Nanobody substitutions against small ribosomal subunit protein bS20 from Bacteria division WOR-3

Target, small ribosomal subunit protein bS20: MLAKKSISSLKRERQNKRRRVRNRSRRAALKTALKRFQTVKSKAEAEKLLDDVQSTIDRSARHNIIHRNTARRLKSRIAREVAQLH
Starting nanobody, numbered sequentially along the chain: DVQLVESGGGLVQAGGSLRLSCAASGFTVEYNDMYWGRQAPGKGREWVSGISRGGGSTAYASSVKGRFTISRDNAKNTLYLQMNNLKPEDTALYYCVKFDLALMIDPEDEADAGYWGQGTQVTVSS

Predicted starting complex, target first:
Amino acid sequence: MLAKKSISSLKRERQNKRRRVRNRSRRAALKTALKRFQTVKSKAEAEKLLDDVQSTIDRSARHNIIHRNTARRLKSRIAREVAQLH
Amino acid sequence: DVQLVESGGGLVQAGGSLRLSCAASGFTVEYNDMYWGRQAPGKGREWVSGISRGGGSTAYASSVKGRFTISRDNAKNTLYLQMNNLKPEDTALYYCVKFDLALMIDPEDEADAGYWGQGTQVTVSS
């Protein structure tokens, strides 16, 4: 016996697919921002990227791409790395 | 591909010294935060010492401070750990680690917070 898909079920499937694509893109953007931040070797360069990487981390937490505890740890680590650069 | 190959471990008497090396490929040691970790038998992994990218600020676990020195040779793309005044409690498998912030995103990949080598065994006898 085959279950017939409803209009609301098909709508949910489209919404889920769009959400998954968007979340993968947001996760990739976060990874890119973090990797970019890690390629700089001077404090001045790191400070130029700091606002953008922190905003990306906060946005990722707001969209549930990462847990807020993860976001807190990332921001703490980034602040420490900037403090250690010259 | 990132590769980390540790060497320089061995059996040494208490009070002795060893110098560990970590030959890195697939990335530039100078431009990455690097650290040494260790795992004693039946224990969890322990952070030992780190060196920051660029200017090379160093940090040490309290248990090794004053006895161990982390350094790097950027021309050889190699990380070092000079271990002096070794104690039996220093016995462990020592790992070279390339830290990567992106691995913190996925807790399953982040169990170790970096790329780890195979390790080199240090055994300190009394």
């Amino acid at each position: 016996m085959l279950a017939k898909k409803s209009i609301s079920s098909l709508k949910r499937e489209r919404q889920n697919k769009r959400r998954r694509v968007r979340n993968r893109s947001r996760r990739a953007a976060l990874k890119t921002a973090l990797k970019r931040f890690q390629t700089v070797k001077s404090k001045a360069e790191a400070e130029k990227l700091l606002d953008d990487v922190q905003s990306t981390i906060d946005r990722s937490a707001r969209h549930n791409i990462i847990h807020r505890n993860t976001a807190r740890r990332l921001k703490s680590r980034i602040a420490r790395e900037v403090a250690q650069l010259h | 591909d990132v590769q980390l190959v540790e060497s320089g471990g061995g059996l040494v008497q208490a009070g002795g010294s060893l110098r560990l090396s970590c030959a890195a490929s697939g990335f530039t040691v100078e431009y990455n935060d690097m650290y040494w970790g260790r795992q004693a038998p039946g224990k969890g992994r322990e952070w030992v010492s780190g060196i920051s990218r660029g200017g090379g600020s160093t940090a040490y676990a309290s248990s090794v401070k004053g006895r161990f020195t982390i350094s790097r040779d950027n021309a050889k793309n190699t990380l070092y750990l000079q271990m002096n005044n070794l104690k039996p409690e220093d016995t462990a498998l020592y790992y070279c680690v390339k830290f990567d912030l992106a691995l913190m995103i996925d807790p399953e990949d982040e169990a170790d917070a970096g790329y780890w080598g195979q390790g080199t065994q240090v055994t300190v006898s009394s």

Everything below is computed, not measured: the structures are models, and each call of better or worse comes from a structure prediction model's scoring of the interface, not from an assay.

The first round tries Ala102→Val + Asp106→Tyr, both in CDR3. In the starting design Ala102 rests on target Lys35, while Asp106 has no steady contact with the target. Here is the call for the pair: predicted binding is up, by a large margin, and the double variant becomes the incumbent. In the new model Val102 reaches target Lys31 as well as Lys35, Tyr106 makes only slight contact with target Lys31, and the unchanged Asp100 gains a hydrogen bond to target Gln38. Ile105 gives up its packing on target Leu34. Extra side-chain bulk beside the lysines may help, but the two substitutions arrive together and their shares can't be separated.

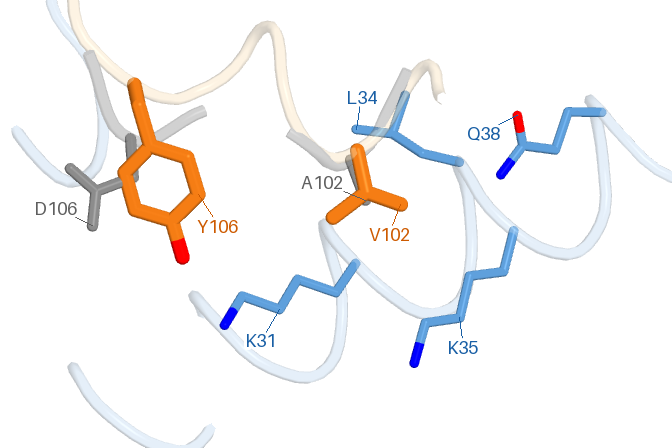
Close-up of Ala102→Val + Asp106→Tyr, with the old side chains in gray, the new ones in orange and target residues Lys31, Leu34, Lys35 and Gln38 in blue. Here and below, any dashes link polar atoms that lie close in one sampled model; a bond that most other predictions lack is treated as absent in the text.

The next round is Tyr31→Trp in CDR1. Tyr31 lies against target Lys41. Predicted affinity for the target after Tyr31→Trp: improved, and the variant is carried forward as the incumbent. Trp31 covers the same lysine, and Ser57 loses its hydrogen bond to the backbone of target Gln84. The contact list shows no clear gain; a larger aromatic surface over the lysine is a plausible reason.

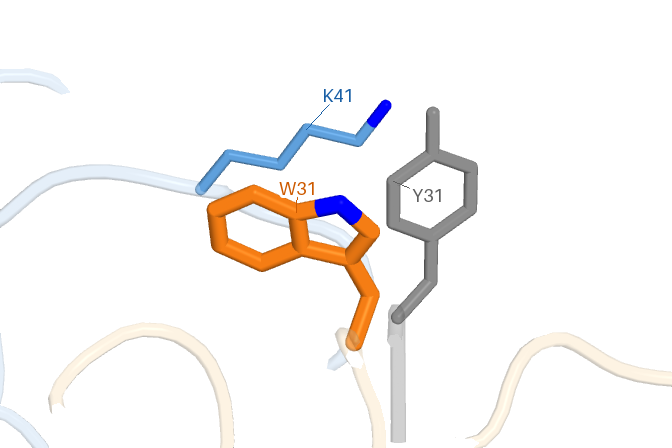
Close-up of Tyr31→Trp beside target Lys41.

Gly55→Arg follows, in CDR2. Gly55 has only a glancing contact with target His86. As far as binding the target goes, Gly55→Arg is predicted to be strongly detrimental, so the incumbent stays. Arg55 does find a surface, packing on target Gln84, but neighboring Arg53 loses its hydrogen bond to the backbone of target Phe37 and its packing on target Gln38. The bulky new side chain probably costs more through Arg53 than it earns itself.

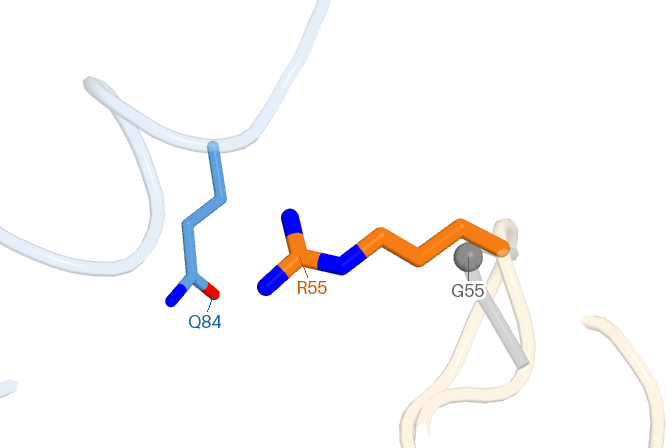
Close-up of Gly55→Arg near target Gln84, with the old binder laid onto the new pose.

Another round combines Gly55→Arg + Ser57→Leu, both in CDR2. In the incumbent Gly55 just grazes target His86, and Ser57 has no steady contact. The double variant's engagement with the target likely fades, and by a large amount; the incumbent stays. Both new side chains pack on target Gln84, yet Arg53 loses the same two contacts as with Gly55→Arg alone, and Asp100 loses its hydrogen bond to target Gln38. Since Gly55→Arg is already predicted to do serious harm by itself, this pair doesn't show what Ser57→Leu adds.

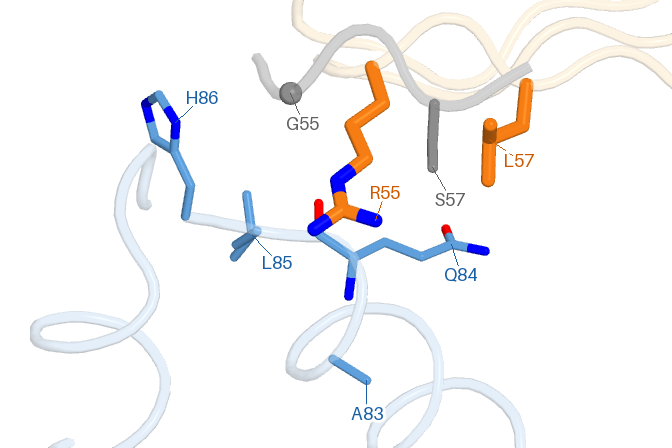
Close-up of Gly55→Arg + Ser57→Leu near target residues Ala83, Gln84, Leu85 and His86.

Ser57→Leu is then tried alone, at the same CDR2 position with no steady target contact. Here is the call for Ser57→Leu: predicted binding is down, again by a large margin, and the incumbent stays. Leu57 packs on target Gln84 and no other contact is listed as lost, so the contacts don't account for the size of the drop. One possible factor is that a greasy side chain is a poor partner for a polar glutamine.

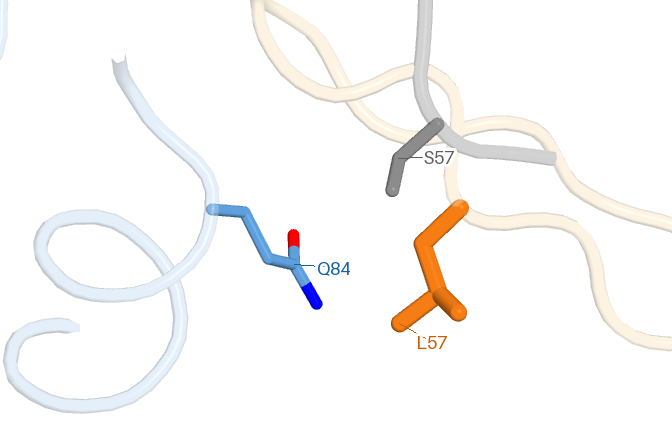
Close-up of Ser57→Leu beside target Gln84.

Ser52→Tyr is also in CDR2. Ser52 already packs on target Gln84. Predicted affinity for the target after Ser52→Tyr: improved, and the variant becomes the incumbent. Tyr52 stays on Gln84, and Ser57 now hydrogen-bonds to that same glutamine. In exchange, Arg53 loses its hydrogen bond to the backbone of target Phe37, and Glu110 no longer packs on target Arg73. A tyrosine offers more surface than a serine while keeping a polar group, which may suit this mixed patch.

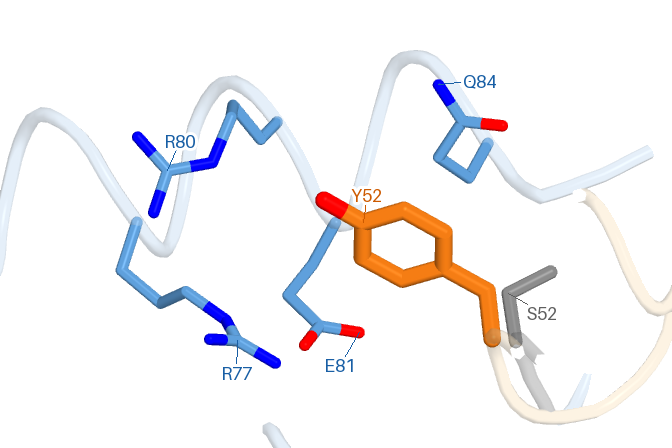
Close-up of Ser52→Tyr near target residues Arg77, Arg80, Glu81 and Gln84.

Phe99→Gly + Val102→Ala changes two CDR3 positions. Phe99 packs on target Arg77, and Val102 on target Lys31, Leu34 and Lys35. As far as binding the target goes, the pair is predicted to be strongly detrimental, and the incumbent stays. The model no longer settles on a reliable placement, so there are no new contacts to read. Both substitutions remove side-chain bulk from the interface, which is the likely reason, though the blame can't be divided between them.

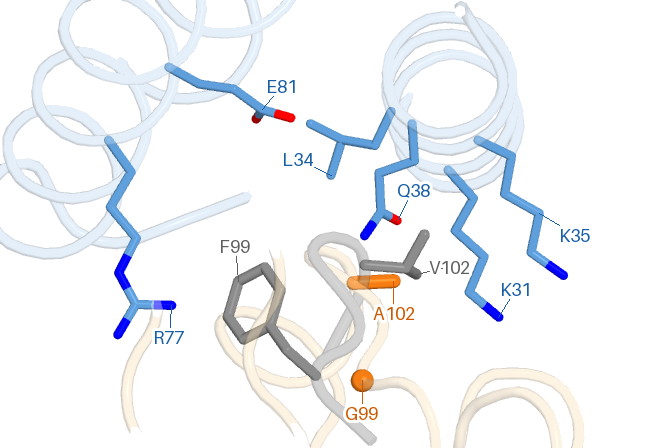
Close-up of Phe99→Gly + Val102→Ala near target residues Lys31, Leu34, Lys35, Gln38, Arg77 and Glu81.

Phe99→Lys changes the same phenylalanine alone, the one lying on target Arg77. The Phe99→Lys variant's engagement with the target likely fades, by a large amount, and the incumbent stays. Lys99 sits close to Arg77, positive beside positive, and the binder shifts in its pose. Asp33 loses its salt bridge with Arg77, Ser57 its hydrogen bond to target Gln84, and Leu101 its packing on target Leu74. Charge repulsion at Arg77 is the likely cause.

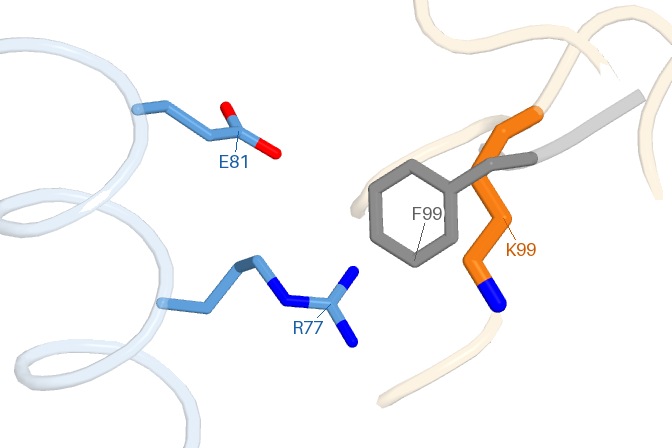
Close-up of Phe99→Lys near target residues Arg77 and Glu81.

Leu101→Lys moves to the CDR3 residue with the widest set of contacts. Leu101 packs on target Leu34, Gln38, Leu74, Arg77 and Ile78, and its backbone hydrogen-bonds to Gln38. Here is the call for Leu101→Lys: predicted binding is down, by a large margin, and the incumbent stays. No trustworthy pose comes back. A charged side chain is probably unwelcome among those leucines and the isoleucine.

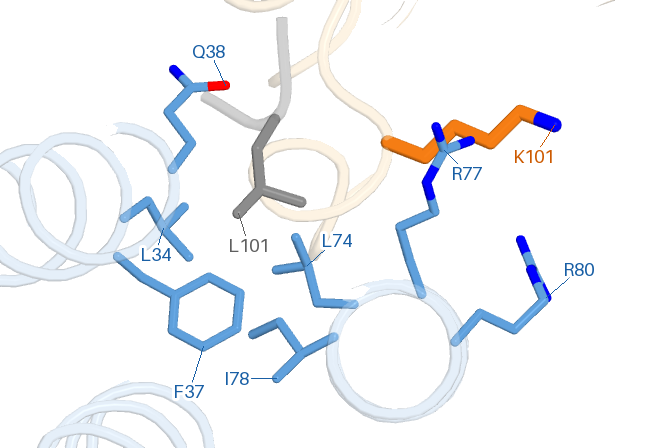
Close-up of Leu101→Lys, laid onto the earlier design's pose, near target residues Leu34, Phe37, Gln38, Leu74, Arg77, Ile78 and Arg80.

Leu101→Phe + Glu110→Val keeps position 101 hydrophobic and also changes Glu110, a CDR3 residue that forms salt bridges with target Arg77 and Arg80. Predicted affinity for the target after the pair: reduced, and the incumbent stays. Phe101 keeps the leucine's packing and adds target Phe37, but its backbone hydrogen bond to Gln38 is gone. Val110 has no steady contact, and Val102 loses target Lys31 and Leu34. Losing a negative charge beside two arginines is a likely contributor, but the pair doesn't isolate it.

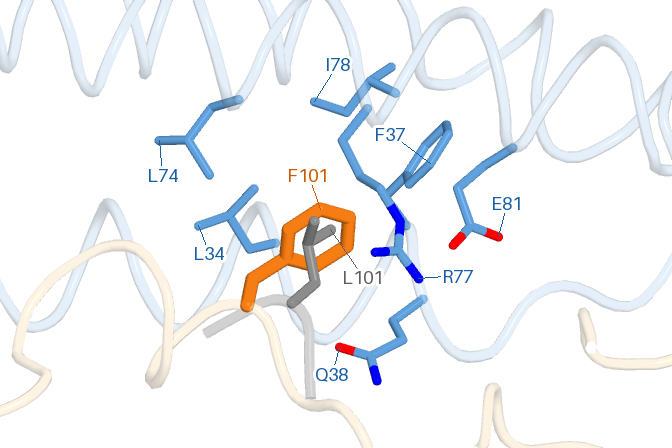
Close-up of the Leu101→Phe substitution near target residues Leu34, Phe37, Gln38, Leu74, Arg77, Ile78 and Glu81.

Leu101→Ile tests a close relative of the same leucine, starting from the same broad contacts. As far as binding the target goes, Leu101→Ile is predicted to be neutral, and the incumbent stays. Ile101 reproduces every listed contact of Leu101, including the backbone hydrogen bond to target Gln38. Elsewhere, Arg53 regains its bond to the backbone of target Phe37 while Val102 loses target Leu34. Similar size and greasiness probably explain the tie.

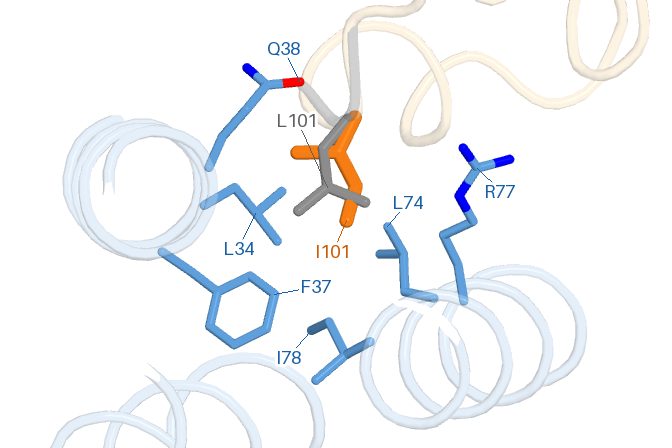
Close-up of Leu101→Ile near target residues Leu34, Phe37, Gln38, Leu74, Arg77 and Ile78.

Met104→Leu is in CDR3, where Met104 packs on target Arg73, Leu74 and Arg77. The Met104→Leu variant's engagement with the target likely fades, and the incumbent stays. Leu104 holds on to Leu74 and Arg77 but lets go of Arg73, while Arg53 gains a hydrogen bond to the backbone of target Phe37. Methionine's longer side chain may simply cover more of this patch.

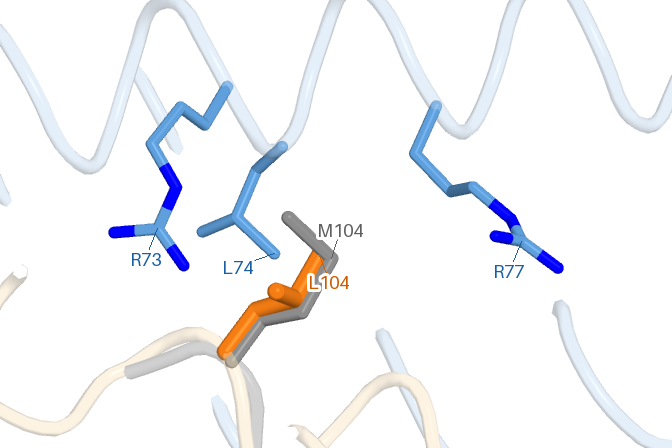
Close-up of Met104→Leu near target residues Arg73, Leu74 and Arg77.

Tyr106→Phe takes a single hydroxyl from CDR3. In the incumbent Tyr106 hydrogen-bonds to target Lys31. Here is the call for Tyr106→Phe: predicted binding is down, by a large margin, and the incumbent stays. Phe106 packs widely, on target Arg27, Leu30, Lys31, Ile65 and Ile66, but the hydrogen bond is gone, Leu101 loses target Leu74 and Ile78, and Ile105 loses Lys31. The missing hydroxyl likely matters more than the added packing.

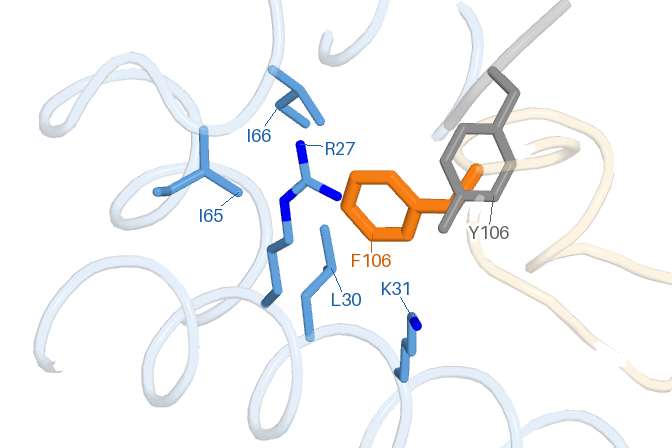
Close-up of Tyr106→Phe near target residues Arg27, Leu30, Lys31, Ile65 and Ile66.

Leu101→Gln returns to the broad CDR3 contact with a polar side chain of moderate size. Predicted affinity for the target after Leu101→Gln: reduced, by a large margin, and the incumbent stays. Gln101 keeps the backbone hydrogen bond to target Gln38 and some packing there, but loses target Leu34, Leu74, Arg77 and Ile78. The backbone bond evidently doesn't make up for the lost hydrophobic packing in the model.

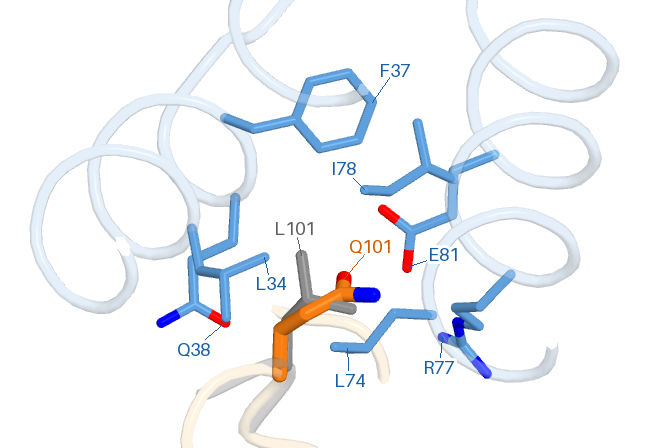
Close-up of Leu101→Gln near target residues Leu34, Phe37, Gln38, Leu74, Arg77, Ile78 and Glu81.

Phe99→Met puts a flexible, uncharged side chain where Phe99 packs on target Arg77. As far as binding the target goes, Phe99→Met is predicted to be strongly detrimental, and the incumbent stays. Met99 makes only slight contact with target Gln38 and Arg77, Leu101 loses target Leu74 and Ile78, and Val102 loses Leu34. The flat aromatic ring seems to suit the arginine better.

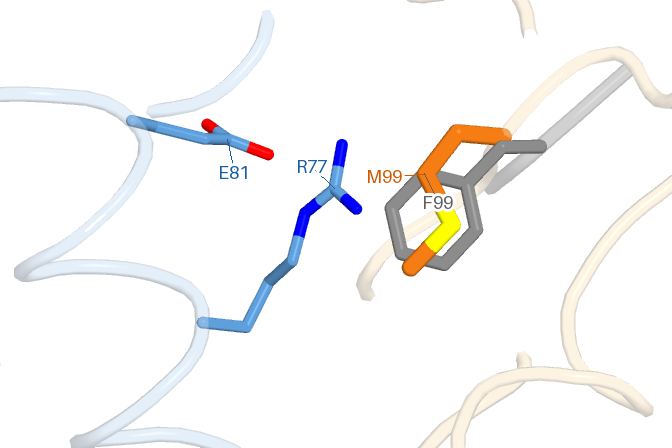
Close-up of Phe99→Met near target residues Arg77 and Glu81.

Tyr52→Trp enlarges the CDR2 aromatic that packs on target Gln84. The Tyr52→Trp variant's engagement with the target likely remains steady, and the incumbent stays. Trp52 spreads over target Arg77, Arg80, Glu81 and Gln84, yet the wider contact brings no predicted gain, and the contacts don't say why.

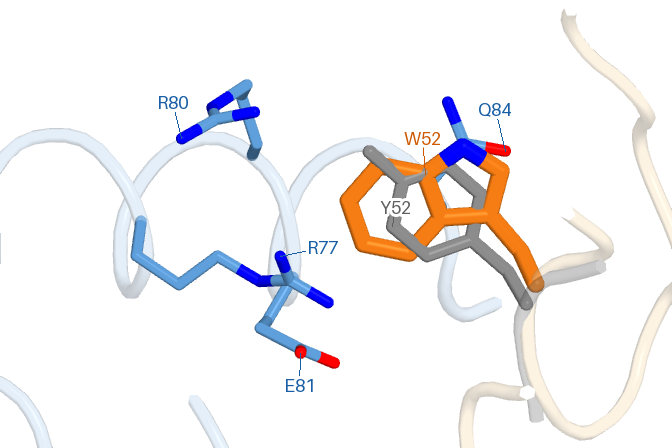
Close-up of Tyr52→Trp near target residues Arg77, Arg80, Glu81 and Gln84.

Asp100→Leu, in CDR3, replaces the side chain that hydrogen-bonds to target Gln38. Here is the call for Asp100→Leu: predicted binding is down, by a large margin, and the incumbent stays. Leu100 only brushes Gln38, and both Ile105's packing on target Lys31 and Tyr106's hydrogen bond to it disappear. Leucine can't replace the polar partner that Gln38 loses, which is a likely part of the cost.

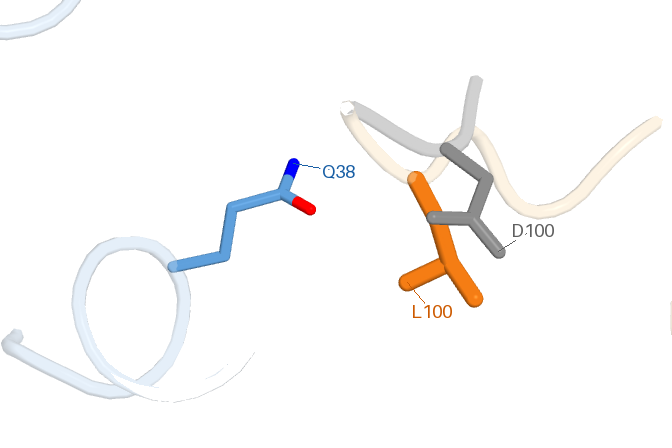
Close-up of Asp100→Leu beside target Gln38.

Tyr35→Arg is in CDR1, at a position with no steady target contact. Predicted affinity for the target after Tyr35→Arg: reduced, by a large margin, and the incumbent stays. Arg35 comes close to target Arg77, and Asp100 loses its hydrogen bond to Gln38, although Tyr52 gains packing on target Arg77, Arg80 and Glu81. Two positive charges close together are the likely problem.

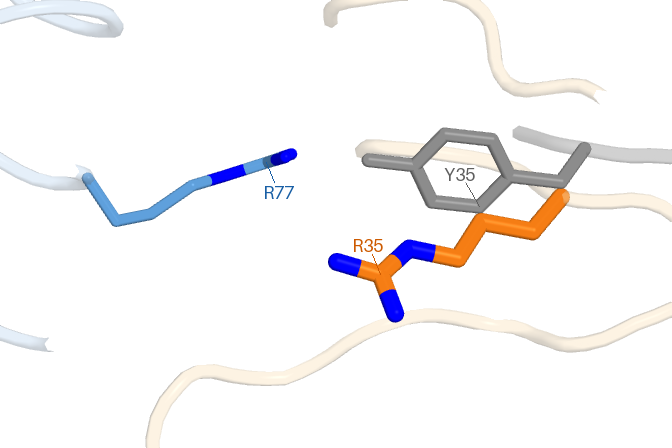
Close-up of Tyr35→Arg near target Arg77.

The overall best is therefore the incumbent set by Ser52→Tyr. It carries Tyr31→Trp, Ser52→Tyr, Ala102→Val and Asp106→Tyr, and is predicted to be far better than the starting design.

Best design: DVQLVESGGGLVQAGGSLRLSCAASGFTVEWNDMYWGRQAPGKGREWVSGIYRGGGSTAYASSVKGRFTISRDNAKNTLYLQMNNLKPEDTALYYCVKFDLVLMIYPEDEADAGYWGQGTQVTVSS

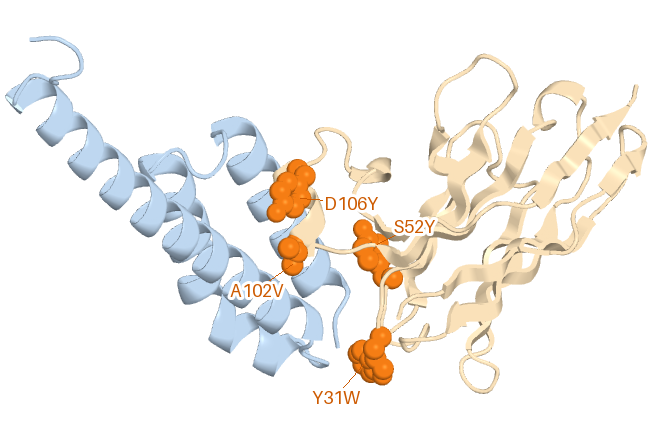
The whole final complex, with the target in pale blue, the binder in pale orange and the side chains that differ from the start as orange spheres.

What the predictions favor on this target is a hydrophobic CDR3 center framed by polar and acidic contacts. Position 101 wants a leucine or isoleucine against target Leu34, Leu74 and Ile78; lysine and glutamine fail there, while phenylalanine is seen only alongside the loss of Glu110. Position 99 wants the phenylalanine on target Arg77, since lysine and methionine both lose heavily, and position 104 prefers methionine to leucine. Position 106 wants tyrosine, hydroxyl included, near target Lys31, and position 100 does better with aspartate than leucine facing target Gln38. Valine at 102 looks favorable, but it is only ever tested in company. In the other loops, tryptophan at 31 suits target Lys41, tyrosine or tryptophan serves equally at 52, and positions 55 and 57 are best left as glycine and serine. The target's face is rich in arginine and lysine, so Asp33 and Glu110, which form salt bridges there, are sensible to keep, though neither is tested alone. The main thing to avoid is new positive charge near target Arg77, and after that, trading a well-placed polar group for extra greasy contact.